# Designing a nanobody against UPF0102 protein A3E39_00830

The target was UPF0102 protein A3E39_00830, from the bacterial candidate phyla, and the sequence used may represent one domain of it.

Target sequence: MTQERRDLGARGEDLAADFFVKRGFRVIAKNWRCRAGEIDLVVLKGVDLRVIEVKTRKSLGAGYPEEAVTNRKLDHMEAVIVDFLEHHPGLPEDVHFDVLAIVIAPTGVPSFRYIPDIE

Starting nanobody (VHH), 120 residues: QVQLVESGGGLVQAGGSLRLSCAASGSIFRIIRMGWYRQAPGKQREVVATSLGSRNKKYADSVKGRFTISRDNDKNTVDLQMNNLKPEDTADYYCRASVYRVGEGPEPYWGQGTQVTVSS

Predicted complex (target, then binder):
């Protein structure tokens, strides 16, 4: 994994956090890891708890990154959120899984496509 | 290997009740999502009820208030209590689990199914 990919991913996750804060969510976790894998972002607004897969790409004329999440990836996200909830009692029982796709233009300007409830 | 075995299906009159049970066995580290699906003749398989971990339970609209899902994580079982059964609940019922195996990532497993018939 190159430094450039790590930097792009980190930039994307910061942009995603800001995206949800502007929509009234509080960020509960970023880059949560356990033996089962990793989830990018967990956000909460009232009882609306969401797990966000963040996909980021620089604009090379390709448009938005692949928005689909494989069944295998979804299984991993579910395993991680179950572990997360065991460590955070009192969070809502209903969990939603979403994708936020981000394209960063050569100028550095980001564009967003939000796909809620991907399961 | 992981195996799911359903039991509890049968013939019941409308308004009656049945309790389905599913037991998972084998090389299991953790069961993530566990639940019940059904398939009526000529229709696609549909979700009936699922439980993610021990806390997040979801039900199809057609069964809310009538069906109750419950899990026993110590026994690796999931049950479906079906009350006030209707002829439209007639279907093959399948247990599904997303299972973390020892030494491998999570994978879906299906049971063989159990038939529920609700007569008028």

Each chain is numbered sequentially, with no antibody numbering scheme. The site comprised a largely acidic helical stretch of the target from Asn71 to Glu86, the segment from Glu93 to Phe97, the patch from Cys34 to Ala36, and Glu119. Every structure and outcome described here is a prediction, and none rests on a binding experiment.

All mutations were in the nanobody, the binder. Each mutant was built from, and compared with, the best design up to that point, called the template.

## The acidic helix and the neighbouring backbone

The first mutant, R33K with R55Y, outperformed the starting design in silico. In CDR1, Arg33 had formed salt bridges with target Glu78 and Glu119, while Lys33 kept the Glu78 bridge and packed against that residue. In CDR2, Arg55 had hydrogen-bonded to the target backbone at Leu85 and Leu91, whereas Tyr55 lay against Leu85 and Glu93. Binder Arg96 gained a bridge to target Asp75, and binder Asn56 lost a backbone hydrogen bond. Neither mutation could be credited alone, and both entered the template.

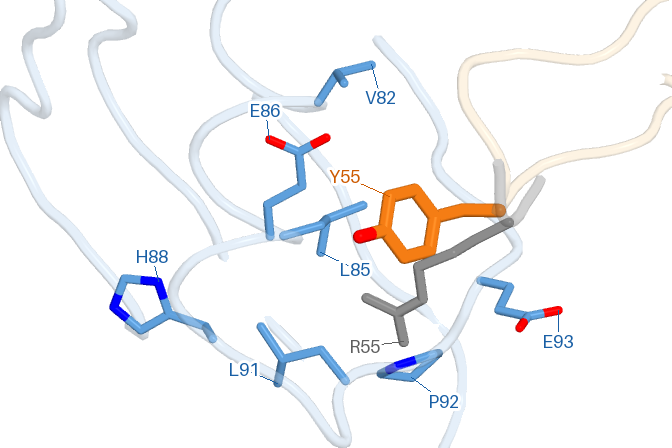
R55Y beside target Val82, Leu85, Glu86 and Glu93, with the old side chain gray, the new one orange and the target's residues blue. Each close-up shows one of several predicted models, with close polar atoms joined by dashes; only those that persist from model to model count as bonds in the text.

E107K left the in silico performance about level, and the template stayed. Glu107 in CDR3 had paired with target Arg72, but lysine, carrying the same charge as that arginine, found no lasting partner. The salt bridge appeared dispensable.

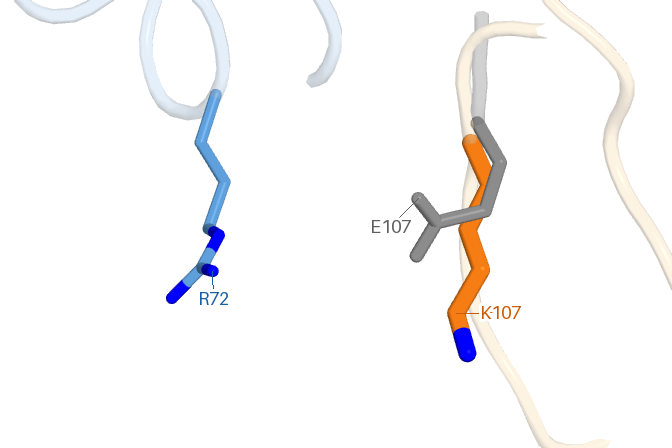
E107K shown with target Arg72.

Combining K33N with N56Y gave a mutant that underperformed in silico. Asn33 still reached target Glu78, but through a neutral hydrogen bond instead of a salt bridge. Binder Asn56 had touched target Asp94 and Val95 and hydrogen-bonded to the Val95 backbone; Tyr56 instead rested on Leu85, Glu93 and Asp94, and Tyr55 lost its contact with Glu93. Either the missing charge or crowding between adjacent tyrosines could have been responsible.

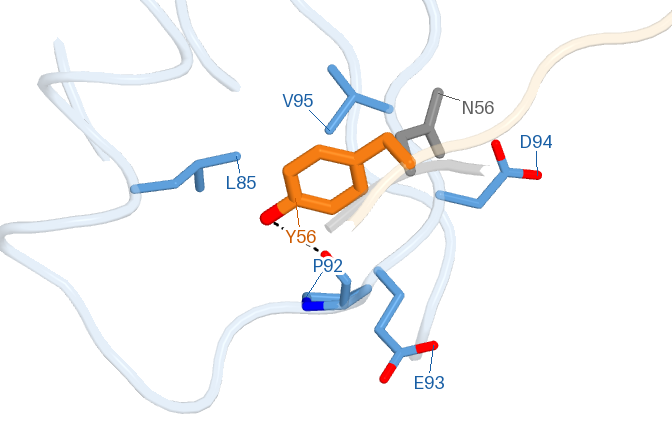
N56Y among target Leu85, Glu93, Asp94 and Val95.

The K58H and P108Y mutant also underperformed. Lys58 in CDR2 had bridged to target Asp94 and Glu119 and hydrogen-bonded to the Val95 backbone, and the shorter, mostly neutral histidine held none of these contacts. In CDR3, Tyr108 packed against and hydrogen-bonded to target Asp75, which proline had only grazed, but binder Arg96 lost its bridge there. The new contacts, including a backbone bond from binder Asn56 to target Glu93, apparently did not repay the lost charge pairs.

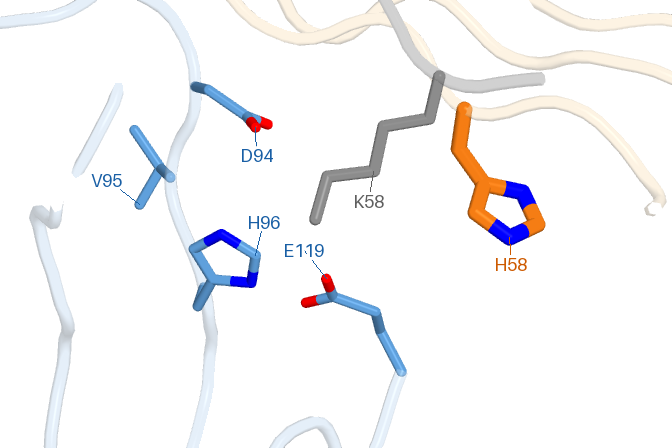
K58H near target Asp94, Val95, His96 and Glu119.

With N56D and R96H, the design fell short of the template in silico. No reliable bound arrangement emerged, so the new contacts could not be read. Aspartate put a negative charge where Asn56 had touched target Asp94, and histidine replaced the CDR3 arginine that had paired with target Asp75. Both changes plausibly suited an acidic surface poorly.

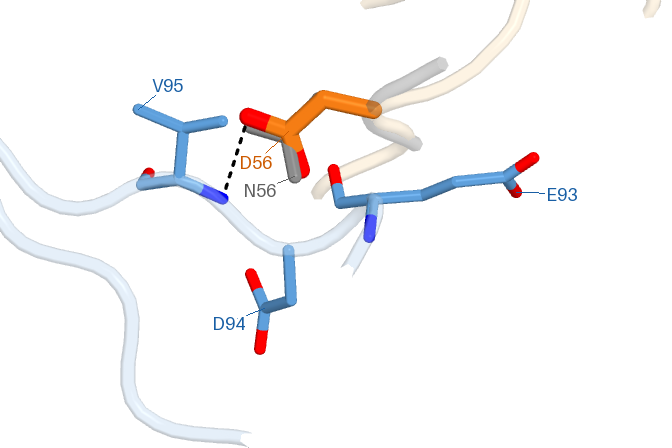
N56D with target Glu93, Asp94 and Val95.

N56G together with P106L outperformed the template by a wide margin. Glycine gave up the asparagine's contacts and only brushed target Glu93 and Asp94. In CDR3, Leu106 packed against target Asp75 and His76, as proline had. Binder Ser98 gained contact with Asp75, while binder Leu52 left target Val82. Glycine may have eased the CDR2 turn, and leucine may have covered the helix better, but the contacts alone did not explain so large a gain. Both mutations were carried forward.

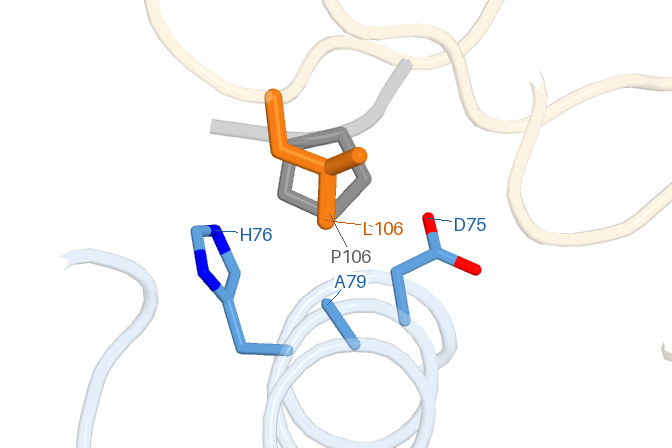
P106L beside target Asp75, His76 and Ala79.

The pair K33Y and Y55R underperformed badly, and no trustworthy complex was predicted. In the template, Lys33 bridged to target Asp75 and Glu78, and Tyr55 lay across Val82, Leu85 and Glu93. A bulky neutral ring between two carboxylates was a likely problem, although this mutant could not separate it from the loss of Tyr55.

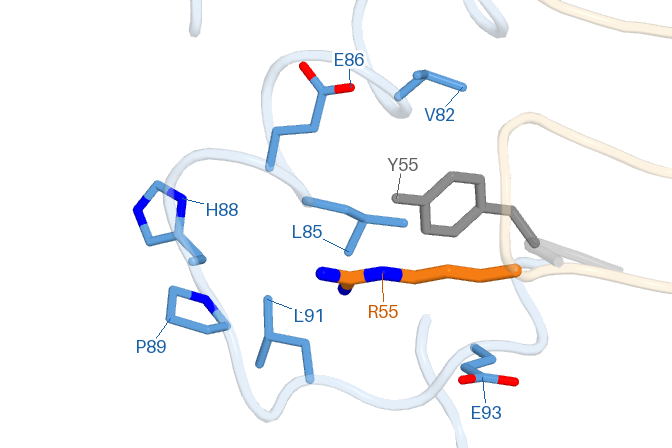
Y55R with target Val82, Leu85, Glu86 and Glu93.

Pairing T50A with the reversion G56N led to underperformance in silico. Thr50 in CDR2 had scarcely reached target Glu119, and alanine made no stable contact. Asn56 hydrogen-bonded to target Asp94, which glycine had only skimmed, and binder Leu52 and Lys58 gained contacts with target Val82 and Glu119, respectively. The added contacts did not account for the decline. It was consistent with a preference for glycine at 56, though T50A may have contributed.

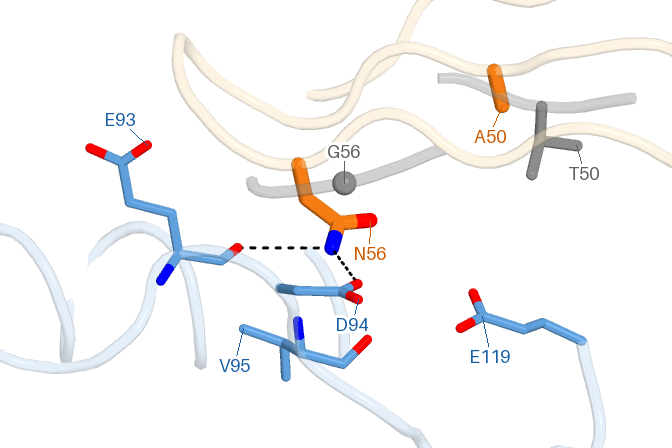
G56N and T50A with target Glu93, Asp94, Val95 and Glu119.

## The Arg35 loop and the helix face

F29E outperformed the template and was retained. Phe29 in CDR1 had hardly touched target Arg35, whereas glutamate formed a salt bridge with it. Binder Tyr100 also gained contact with target Ala36. Although much of the site was acidic, this edge offered a positive charge, and matching it probably explained the gain.

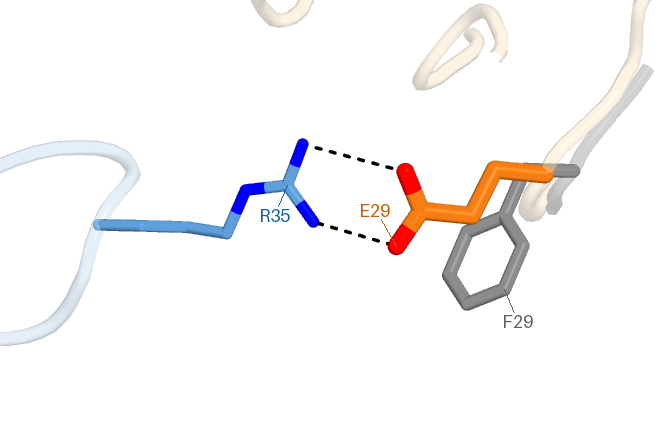
F29E next to target Arg35.

A mutant carrying E29K and Y100S underperformed the new template. Lysine put a like charge near target Arg35 and lost the bridge. Tyr100 in CDR3 had covered target Arg35 and Ala36, but the small serine kept no steady contact. Binder Glu104 lost its backbone hydrogen bond to Arg35, and binder Lys33 and Tyr55 each lost a helix contact. Both mutations removed contacts with the same loop, so their costs could not be separated.

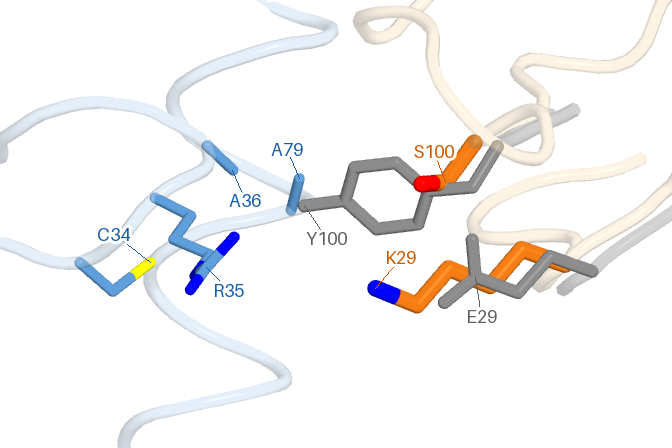
Y100S and E29K around target Cys34, Arg35 and Ala36.

S98K underperformed severely in silico. Ser98 in CDR3 had packed against target Asp75, and lysine added salt bridges to Asp75 and Glu78. However, binder Lys33 lost its own bridge to Asp75, and Tyr55 came away from target Val82 and Glu86. The long side chain probably competed for acids that were already paired and shifted the binder. New salt bridges thus did not guarantee a better design.

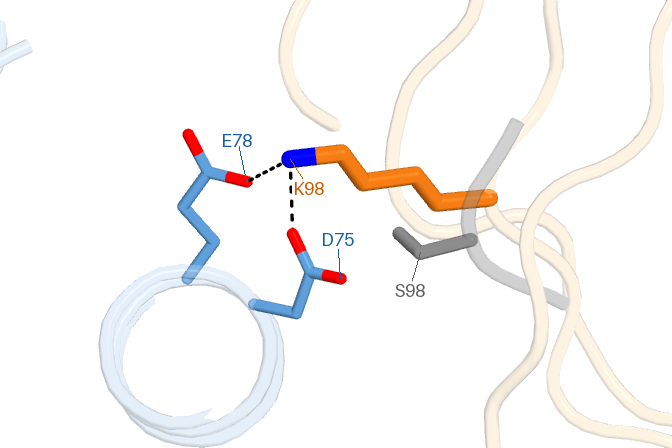
S98K facing target Asp75 and Glu78.

Together, L52N and Y100W performed far below the template. Leu52 in CDR2 had packed against target Glu78 and Phe97, while asparagine merely grazed Glu78 and Val82. Trp100 covered target Arg35 and Ala36 much as tyrosine had, though the Glu104 backbone bond to Arg35 and the Lys33 bridge to Asp75 disappeared. The lost hydrophobic packing was the more obvious suspect, but the pair could not establish that.

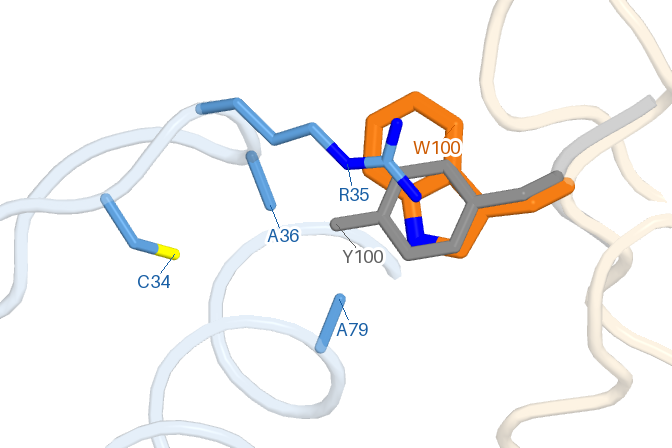
Y100W beside target Cys34, Arg35 and Ala36.

Although it preserved the charge, R96K underperformed in silico. Binder Arg96 had formed a salt bridge with target Asp75, which lysine barely reached. Binder Lys33 also lost its bridges to Asp75 and Glu119, and Ser98 its contact with Asp75. Arginine's greater reach and broad guanidinium group seemed to help hold this cluster together.

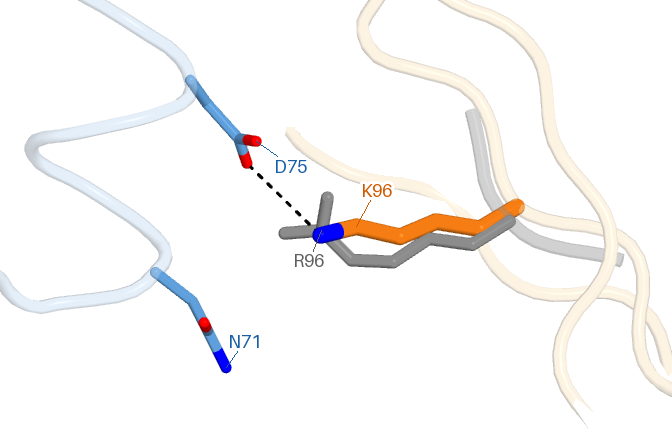
R96K near target Asn71 and Asp75.

## The CDR2 side of the interface and its surroundings

Y55R on its own roughly matched the template and was not adopted. Tyr55 had rested on target Val82, Leu85 and Glu86, whereas arginine lay against Glu93. Binder Ile32, Lys33 and Ser98 each lost a helix contact and Leu52 gained one, with little net effect. Position 55 therefore tolerated either residue here. This suggested that K33Y had driven the earlier decline with K33Y and Y55R, although the templates differed.

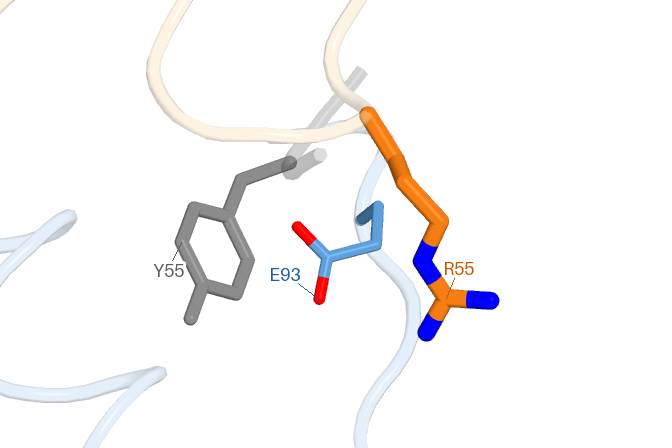
Y55R with target Glu93, the old binder superimposed on the new pose.

Underperformance followed when R30H was combined with Y100Q. Arg30 in CDR1 had paired with target Glu86, and histidine made no persistent contact. Gln100 still touched target Arg35 but no longer Ala36. Binder Glu104 and Lys33 again lost their links to target Arg35 and Asp75, respectively. The missing charge pair, the missing aromatic ring or both could have mattered.

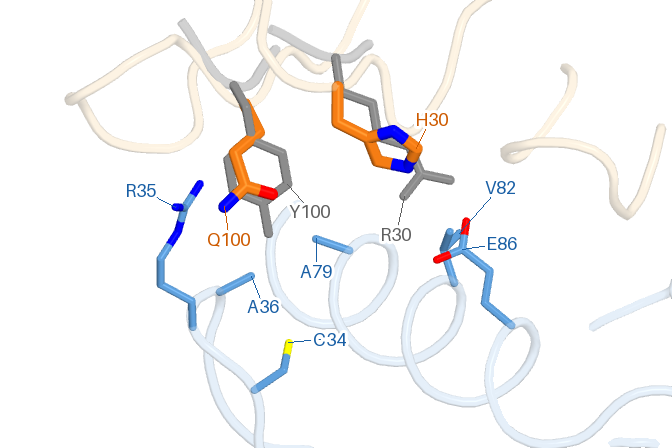
Y100Q and R30H with target Arg35, Ala36, Val82 and Glu86.

L52N alone underperformed by a large margin. Leucine's packing against target Glu78 and Phe97 again gave way to faint contacts with Glu78 and Val82. Binder Lys58 took over the bridge to target Glu119 from Lys33, and Tyr100 left target Ala36. This mutation was therefore enough for a large decline without Y100W. Leucine probably filled a nonpolar patch between the target's helix and strand that a polar amide suited poorly.

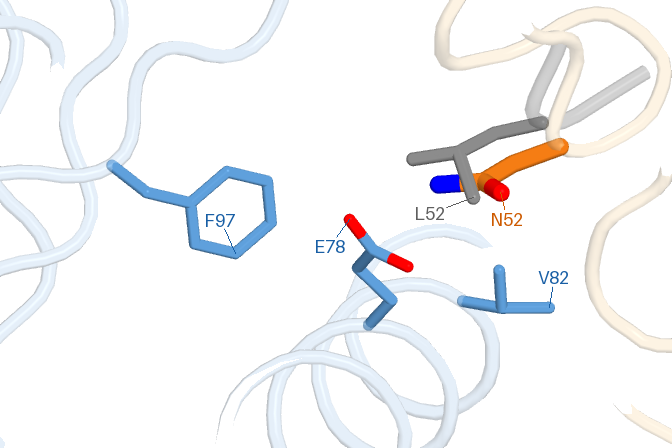
L52N among target Glu78, Val82 and Phe97.

S54I made no clear difference in silico, so serine stayed. Ser54 in CDR2 had lightly touched target Glu93, and isoleucine packed against it. Extra hydrophobic bulk beside a charged loop residue apparently offered little.

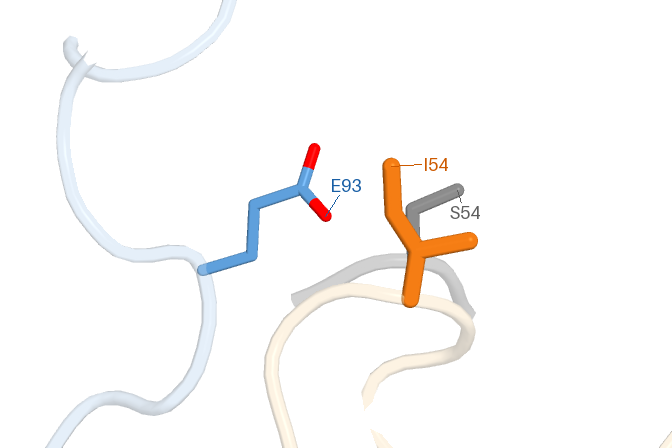
S54I alongside target Glu93.

The R30I and K58D mutant heavily underperformed the template. Ile30 could not replace the arginine's salt bridge and only brushed target Glu86. Lys58 had hydrogen-bonded to target His96 and the Val95 backbone, whereas aspartate lost both bonds and barely met target Glu119, a like charge. Binder Lys33, Tyr55 and Ser98 also lost helix contacts. Removing positive charges and adding a negative one probably clashed with the acidic site, though neither mutation was isolated.

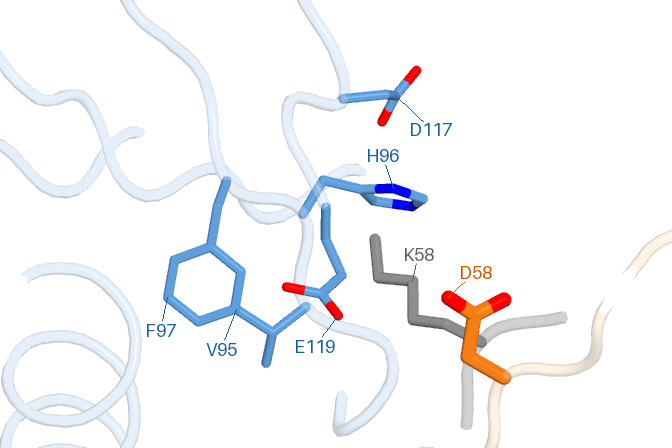
K58D near target Val95, His96, Asp117 and Glu119.

## What the target wants from a binder

The best design carried F29E, R33K, R55Y, N56G and P106L. It far outperformed the starting nanobody in silico, and its interface was predicted with confidence.

Best design: QVQLVESGGGLVQAGGSLRLSCAASGSIERIIKMGWYRQAPGKQREVVATSLGSYGKKYADSVKGRFTISRDNDKNTVDLQMNNLKPEDTADYYCRASVYRVGEGLEPYWGQGTQVTVSS

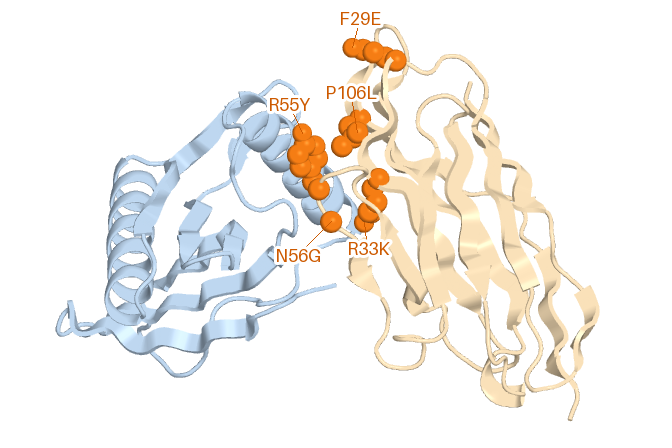
The whole final complex, with the target pale blue, the binder pale orange and the side chains that differ from the start as orange spheres.

The predictions favored a hydrophobic anchor surrounded by well-placed charges. Single mutations gave the clearest evidence: leucine at binder position 52 against target Glu78 and Phe97, arginine at 96 reaching target Asp75, glutamate at 29 facing target Arg35, and the small serine rather than lysine at 98.

Paired mutations gave less certain support to binder Lys33 among target Asp75, Glu78 and Glu119, to Arg30 opposite target Glu86, and to Lys58 beside target Val95 and His96. The same caution applied to binder Tyr100 over the Arg35 loop, Leu106 against the helix, and Gly56, whose backbone hydrogen-bonded to that of target Glu93 in the best design. Binder positions 54, 55 and 107 tolerated the substitutions tried singly.

The predictions argued against a polar residue like asparagine at 52, shortening Arg96, removing positive charges that faced the target's acids, and crowding another lysine in at 98. They favored charges matched to their local partners over simply adding contacts.